Editing a nanobody against a Bacteroidales toxin

The nanobody in this walk-through covers a patch of a Bacteroidales toxin made of a short stretch of strand, the turn leading into it, and a long loop near the C-terminus. All structures and outcomes here are computed, with no experimental backing.

Target sequence: MYICTDFETNTVATKEQVEDFLKRLKEKIKVFDIIFRDDRGKNLQTLATLEIAPIYRKKVVLDIEPEDYSEGPIVDTLNNMGEMWVFGKDVKGYEVYIKITLGHPDNSTICISFHIAEHPMNYPFKYRTL

Starting nanobody: QVQLVESGGGLVQAGGSLRLSCAASGRTFSIDYMGWFRQAPGKEREFVAAINLRSRNRYYADSVKGRFTISRDNAKNTVYLQMNSLKPEDTAVYYCAAQGPGGSSGSGNPFDYWGQGTQVTVSS

Here is the predicted structure of the unmutated complex.
């Protein structure tokens, strides 16, 4: 049996898919909590720059709305991390890049990235008018 | 629609400085990002710098970090690029760009509106 590696990387999810992900994310956080990768330098530097306590990040994640969606799902075939989803939120006057995976069904949700954005972000479902 | 007009280009010696300006006019949608791209002859257009108009975020290509500073004038919808310590490899046409009102498809950060460009020439 040959495993097909047909990725949908760079494919924009539908708004309905984003809504479903966020529902599952918030439900899973209630049961298993969320872990932040603090062993990553950019994530820790962001805490210092924003002057926020580490636990405040959980509040930011729980406030994510579909309009905050930027990119994903992104499949990580090297580490079997599953699908990664990217969001952007304004935190203390900065645009913050947030990358999340639900992780293994029996384990905590993982926030892989929580750092000040290093590039302009797209928001497919955020419409701006005059 | 949005019109973008660049100014401030010119000829300067290596090590010198220039300040580019970009004025946005016309019926404006809510614009989140304005930025600068450049294109040298025979090369692809490349990102230089961008500013988030709703936050403190500033973004720079690695090749210009520490030398270029992007800023804004809130009163006039004008964005500036201060270019210091200029090198001959900075020679290019510099384009102002703005992200429009709708979301975009794909993985890039497409800017929807573009100015006509201003020439920057850095002589040795």
């Amino acid at each position: 049996m040959y495993i097909c590696t047909d990725f949908e990387t760079n494919t924009v999810a539908t708004k309905e898919q984003v809504e479903d992900f966020l529902k599952r994310l918030k439900e899973k956080i209630k049961v298993f909590d969320i872990i932040f990768r603090d062993d990553r330098g950019k994530n820790l530097q962001t805490l210092a720059t924003l002057e926020i306590a580490p636990i405040y990040r959980k509040k930011v994640v729980l406030d994510i709305e579909p309009e905050d969606y930027s990119e994903g799902p992104i499949v990580d075939t090297l580490n079997n991390m599953g699908e990664m989803w990217v969001f952007g939120k304004d935190v203390k006057g900065y645009e913050v890049y947030i990358k999340i995976t639900l992780g293994h069904p029996d384990n905590s949700t993982i926030c892989i990235s929580f750092h000040i954005a290093e590039h302009p972000m797209n928001y497919p479902f955020k419409y701006r008018t005059l | 629609q949005v019109q973008l007009v660049e100014s401030g280009g010119g000829l300067v010696q290596a090590g010198g400085s220039l300040r580019l300006s970009c004025a946005a006019s016309g019926r404006t949608f809510s614009i989140d990002y304005m930025g600068w791209f450049r294109q040298a002859p025979g090369k692809e257009r490349e990102f230089v710098a961008a500013i988030n108009l709703r936050s403190r975020n500033r973004y720079y290509a690695d090749s210009v970090k520490g030398r270029f500073t992007i800023s804004r004038d809130n009163a006039k919808n004008t964005v500036y690029l201060q270019m210091n310590s200029l090198k001959p490899e900075d020679t290019a046409v510099y384009y102002c760009a703005a992200q429009g009102p709708g979301g975009s498809s794909g993985s890039g950060n497409p800017f929807d509106y573009w100015g006509q460009g201003t020439q920057v020439t850095v002589s040795s």

Residues are numbered sequentially along each chain, not by an antibody scheme. At the start, the binder's CDR2 loop lies along target G93 to E95 and reaches A117 to P120. CDR1 meets target E95, P120, M121 and R128, while CDR3 touches N122 and R128. Each trial edits the best design so far, called the working design.

Trial 1 combines D32Y, P101L, S107G and N109E. Binder D32 rests against target R128, P101 shares a backbone hydrogen bond with that arginine, N109 grazes target N122, and S107 has no steady contact. The predicted effect on binding is an impairment. The variant cannot be placed confidently, so no single edit can be blamed, and the starting sequence remains the working design.

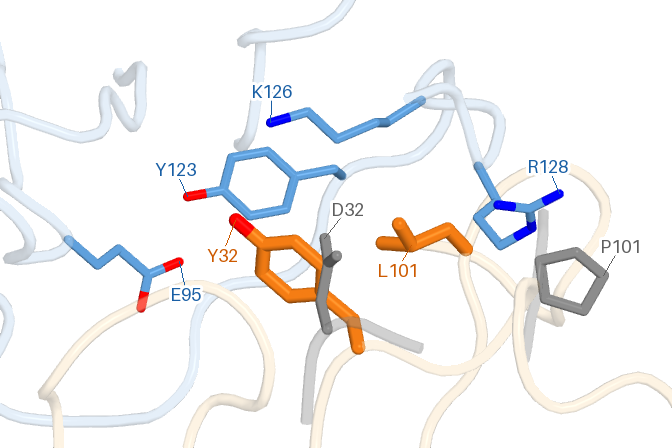
Binder edits P101L and D32Y near target E95, Y123, K126 and R128, with old side chains gray, new ones orange and target residues blue. Each close-up shows one of several predicted models, with close polar atoms joined by dashes; the text counts only contacts that most of the models share.

Trial 2 makes D32I, Y59H, S105G and D112A. Binder D32 touches target R128, while Y59 hydrogen-bonds to target E95 and lies along A117 to P120. Binder S105 and D112 have no lasting contacts. The calculations indicate that these edits favor complex formation, and all four enter the working design.

The pose shifts. I32 settles against target Y123, K126 and Y127, and H59 lies along E118 to P120, bonding to the E118 backbone. G105 and A112 remain unengaged. Binder R54 gains a hydrogen bond to target Y127, Q99 replaces Y33 in bonding to the target's M121 backbone, and P101 loses its bond to R128. Isoleucine plausibly suits the tyrosine rings and the lysine's hydrocarbon stem, but the credit belongs to the group.

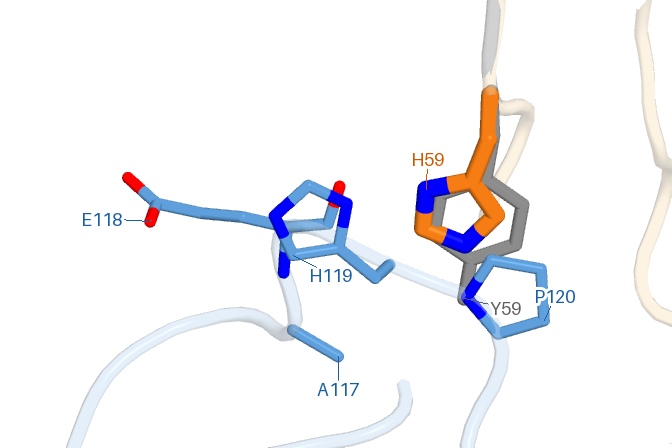
Y59H beside target A117 to P120, with the old binder laid onto the new pose.

Trial 3 is G103D, at a CDR3 glycine that brushes target N122 and P124. For predicted binding, the result is parity with the working design, which keeps its glycine. The aspartate only grazes target R128, probably too loosely for the opposite charges to help.

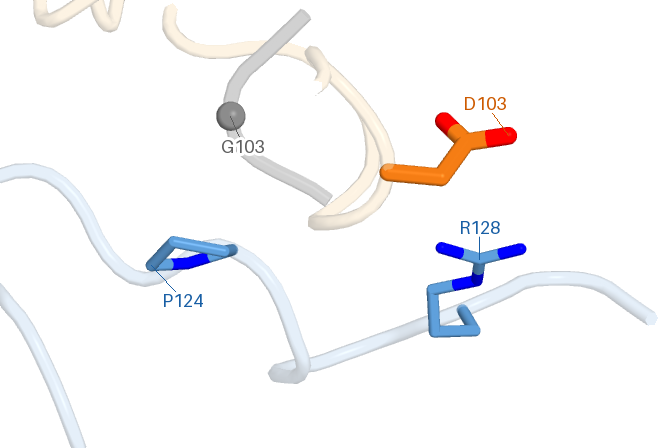
G103D with target P124 and R128.

Trial 4 is I32T, changing the side chain that rests on target Y123, K126 and Y127. The variant is expected to be a far poorer binder than the working design. No reliable pose emerges. Threonine branches like isoleucine but is smaller and polar, which suggests that the shifted pose relies on nonpolar contact here, although the original pose accommodated aspartate.

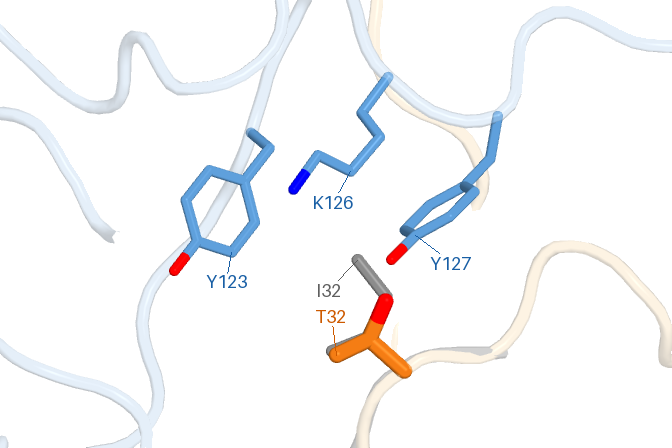
I32T with target Y123, K126 and Y127.

Trial 5 is Y33I. This CDR1 tyrosine hydrogen-bonds to target E95 and lies against both E95 and P120. The edit sharply lowers predicted affinity and leaves the binder's placement uncertain. Isoleucine offers neither a flat ring nor a hydroxyl, so hydrophobicity alone appears insufficient.

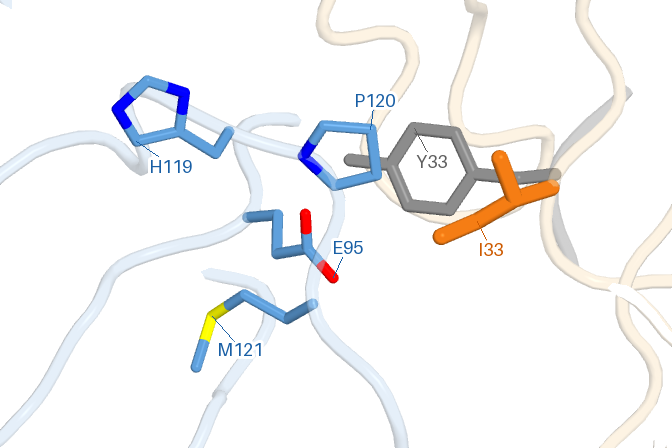
Y33I with target E95, H119, P120 and M121.

Trial 6 is H59N, replacing the histidine that lies along target E118 to P120 and bonds to the E118 backbone. Against the working design, the variant is predicted to bind much more weakly. It has no dependable pose. Asparagine can still form hydrogen bonds, so the missing ingredient may be the ring that histidine and tyrosine both lay against this loop.

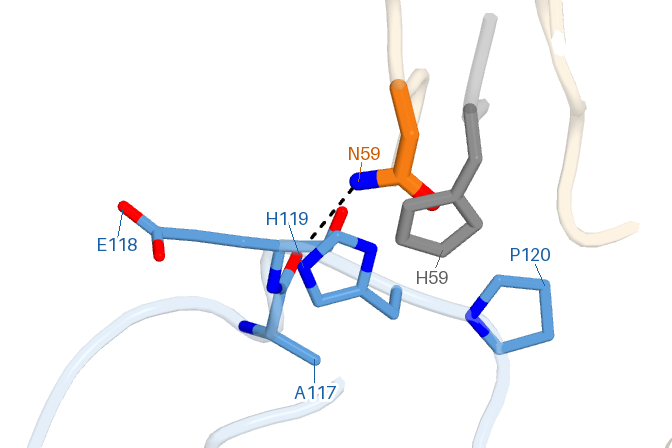
H59N with target A117 to P120.

Trial 7 combines R54S, H59Y, S107G and G108P. Binder R54 bonds to and leans on target Y127, H59 holds the E118 backbone, S107 brushes target N10, and G108 has no steady partner. The computed verdict is a probable impairment, and the edits are dropped.

The pose moves again. Y59 regains its bond to target E95, binder N52 also bonds to E95, and Y33 recovers the target's M121 backbone. S54, however, gives up Y127 and merely grazes target D90. That loss may outweigh the new hydrogen bonds, though the edits are not tested separately.

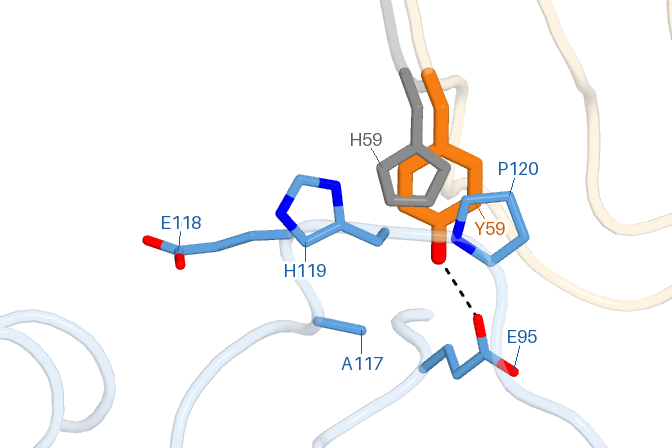
H59Y with target E95 and A117 to P120.

Trial 8 is N57L. This CDR2 asparagine sits against target Y94 and E95 and hydrogen-bonds to the E95 backbone. The calculations indicate that the edit strongly disfavors complex formation, and they give no trustworthy pose. Leucine is similar in size but lacks the amide, pointing to the bond with the target strand as the likely requirement.

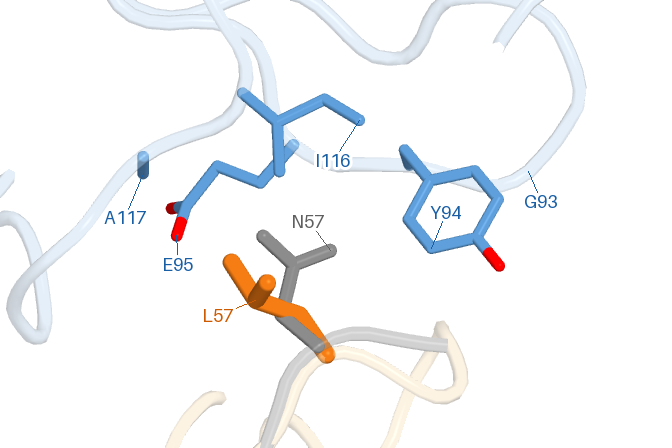
N57L with target G93 to E95, I116 and A117.

Trial 9 makes Y33H, S55Y, N57W and G102F. Binder Y33 and N57 both bond to target E95, S55 touches Y94, and G102 skims N122 to P124 and R128. In modelled binding, the result is a large loss relative to the working design. No clear pose remains to explain it, but added bulk could crowd the interface just as both E95 partners are altered.

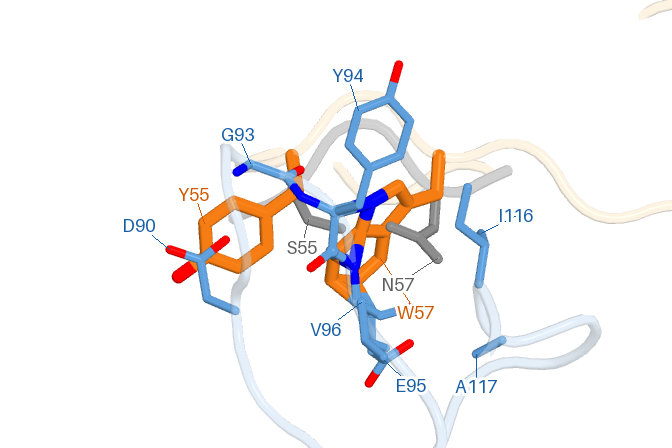
N57W and S55Y with target D90, G93 to V96, I116 and A117.

Trial 10 combines R27N, S55T, G102T and P110L. Binder R27 grazes target L130, S55 rests on Y94, G102 skims the C-terminal loop, and P110 sits against N122. The prediction is a far poorer binder than the working design. Its placement is unresolved. Replacing a glycine and a proline could reshape CDR3, but any of the edits might contribute.

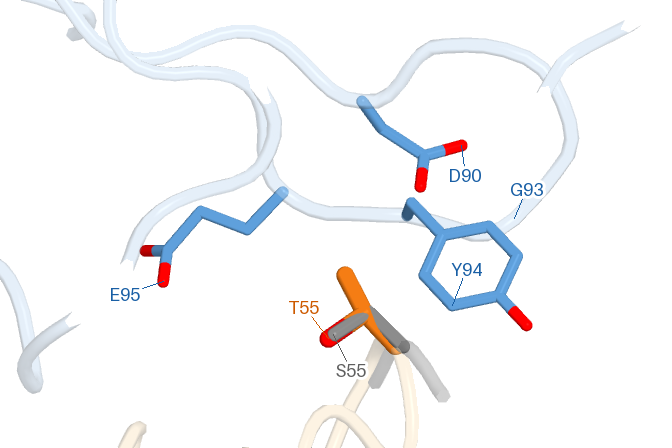
S55T with target D90 and G93 to E95.

Trial 11 makes H59E, G103Y and S107L. Binder H59 lies along target E118 to P120, while G103 lightly touches N122 and P124, and S107 brushes N10. Together the edits greatly lower computed affinity, leaving no convincing pose. Glutamate removes the ring and brings a negative charge near target E118, a plausible cause, although the bulkier CDR3 residues may also matter.

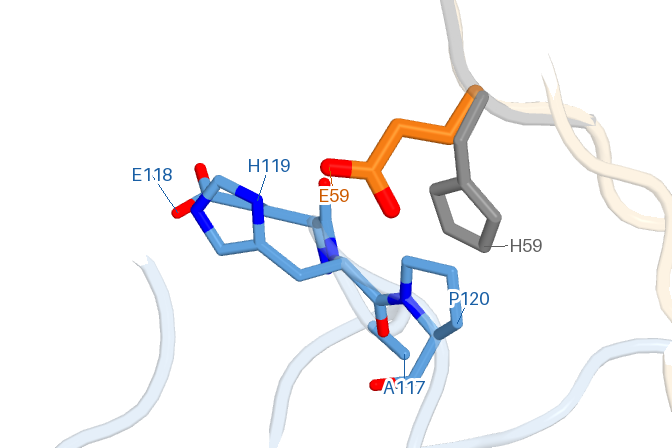
H59E with target A117 to P120.

Trial 12 combines N57M, G103P and S107T. Binder N57 bonds to the target's E95 backbone, whereas G103 and S107 make only glancing contacts. Compared with the working design, this variant is expected to bind far more weakly. It cannot be positioned reliably. Methionine, like leucine, lacks the amide, though proline's restriction of CDR3 is another possible cause.

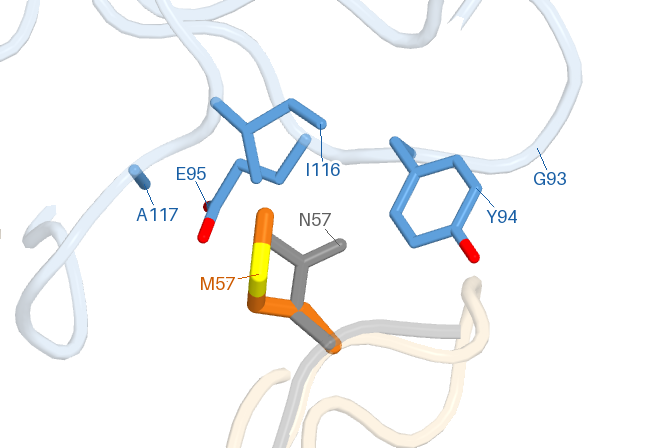
N57M with target G93 to E95, I116 and A117.

Trial 13 makes R27H, R54A, N57T and S107Y. Binder R54 and N57 hydrogen-bond to target Y127 and E95 respectively, while R27 grazes L130 and S107 grazes N10. The predicted effect is a severe impairment, with no settled pose. Changing both bonding side chains is a reasonable suspect, since alanine cannot replace arginine's reach and threonine places its polar group differently from asparagine.

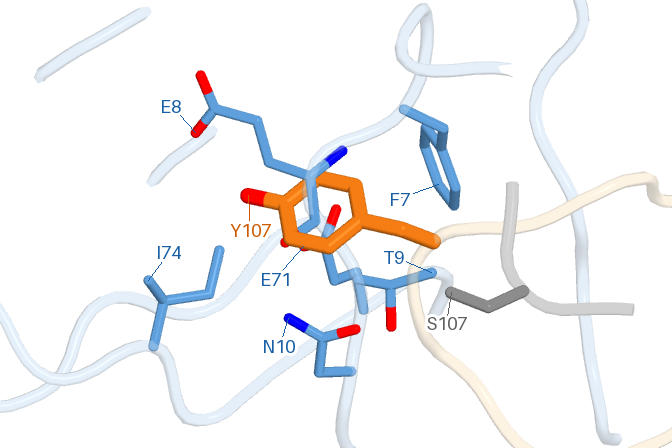
S107Y with target F7 to N10, E71 and I74.

Trial 14 is P101I, at a CDR3 proline that lightly touches target K126 and Y127. The calculations indicate that it strongly disfavors complex formation. I101 brushes target R128, and binder Q99 gains a hydrogen bond to target N122. These contacts do not explain so large a loss; proline may be helping to hold the loop's shape.

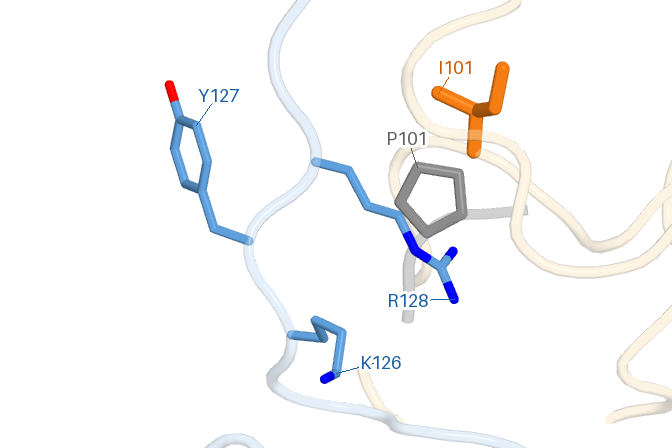
P101I with target K126, Y127 and R128.

Trial 15 is Q99T, shortening the CDR3 glutamine that bonds to the backbone of target M121. For predicted binding, the result is a gain over the working design, and T99 is carried forward. The threonine makes no steady target contact in this model, so the contacts leave the gain unexplained. A shorter, branched side chain might better support the base of CDR3.

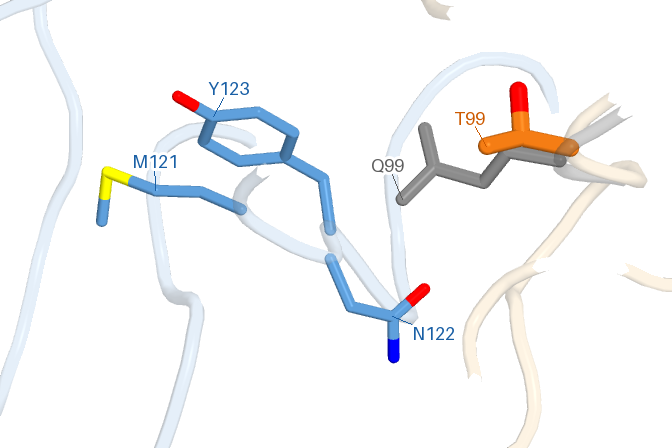
Q99T with target M121, N122 and Y123.

Trial 16 is G106H, at a CDR3 glycine that skims target N10 and V12. The variant is expected to bind on par with the working design, which stays as it is. Histidine finds no lasting partner, suggesting that there is room here but little for it to grip.

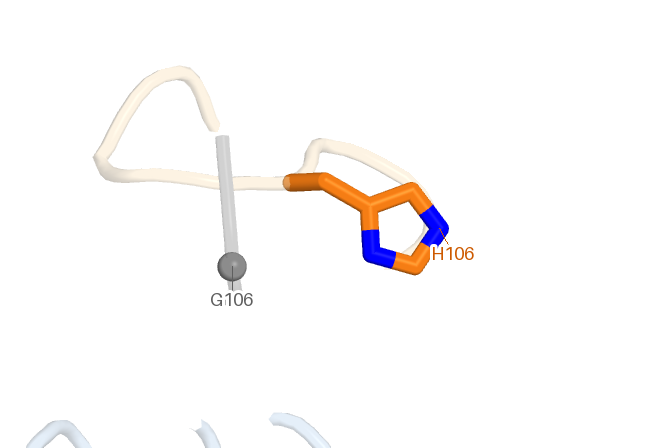
G106H, with no target residue close enough to be drawn.

Trial 17 is Y33D, replacing the tyrosine that bonds to target E95 and rests on P120. The edit lowers predicted affinity steeply, and no credible pose is found. Like isoleucine, aspartate lacks the ring and hydroxyl, and its charge probably adds repulsion from target E95.

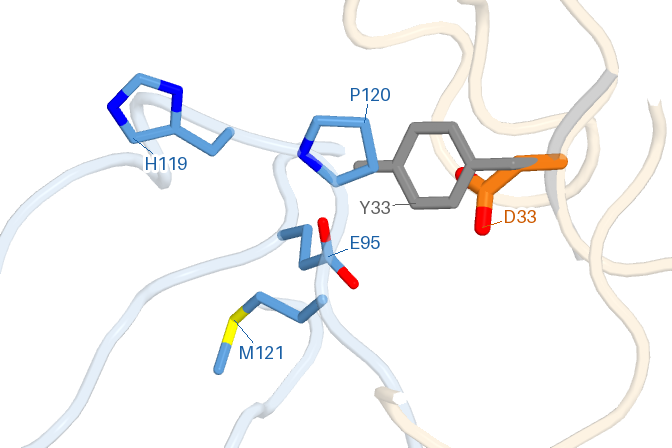
Y33D with target E95, H119, P120 and M121.

Trial 18 combines R27F, S55T and S107A. In the current working design, S55 touches target Y94, while R27 and S107 have no steady contacts. The variant is predicted to bind more tightly, and all three edits are kept.

T55 spreads across target D90, Y94 and E95, A107 grazes target F7 and E71, and F27 remains unengaged. Binder F29 and P101 now rest against target Y127. Threonine's extra methyl may improve the fit along the strand, but S55T is never tested alone and also appears in the unfavorable combination of trial 10.

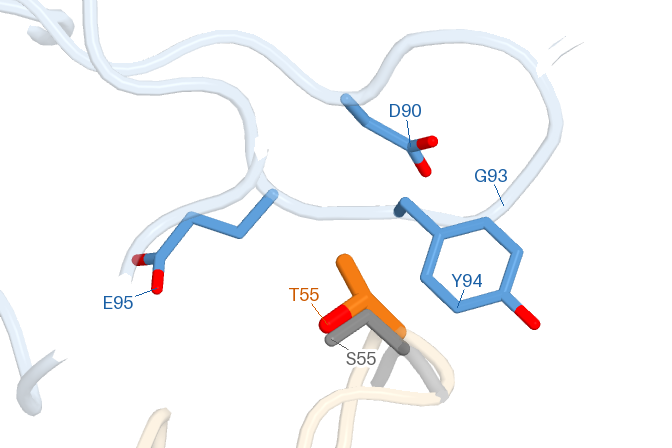
S55T with target D90 and G93 to E95.

This working design is the best overall, with predicted binding far better than the start and a confidently modelled interface. It carries R27F, D32I, S55T, Y59H, Q99T, S105G, S107A and D112A.

Final nanobody: QVQLVESGGGLVQAGGSLRLSCAASGFTFSIIYMGWFRQAPGKEREFVAAINLRTRNRHYADSVKGRFTISRDNAKNTVYLQMNSLKPEDTAVYYCAATGPGGSGGAGNPFAYWGQGTQVTVSS

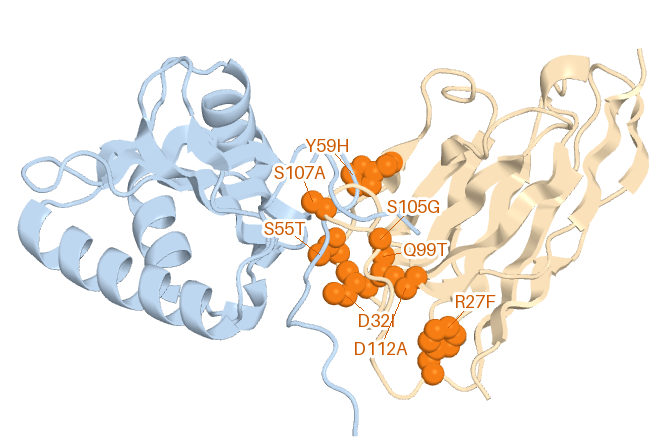
The whole final complex, with the target pale blue, the binder pale orange and side chains that differ from the start as orange spheres.

The predictions favor a binder that meets the target strand with well-placed polar groups. Binder Y33 bonds to the side chain of target E95, N57 bonds to its backbone, and R56 pairs backbone to backbone with target G93, with the compact T55 alongside. Around target P120 they favor rings: binder Y33, H59, F111 and framework F47 all lie against it, and H59 also bonds to the E118 backbone.

Farther along the loop, the favored design offers mostly nonpolar surface. Binder I32 covers target Y123, K126 and Y127, and P110 meets N122. Binder F29 and P101 also rest on Y127, to which T99 hydrogen-bonds in the final model.

The predictions argue against removing the rings at binder positions 33 and 59, replacing the amide at 57 with a hydrophobic group, making 32 smaller and polar, or exchanging P101 for an aliphatic residue. The single edits at the lightly engaged positions 103 and 106 make little difference. Contacts alone are an incomplete guide, however, since a hydrogen bond can be lost while predicted binding improves, and others gained while it worsens.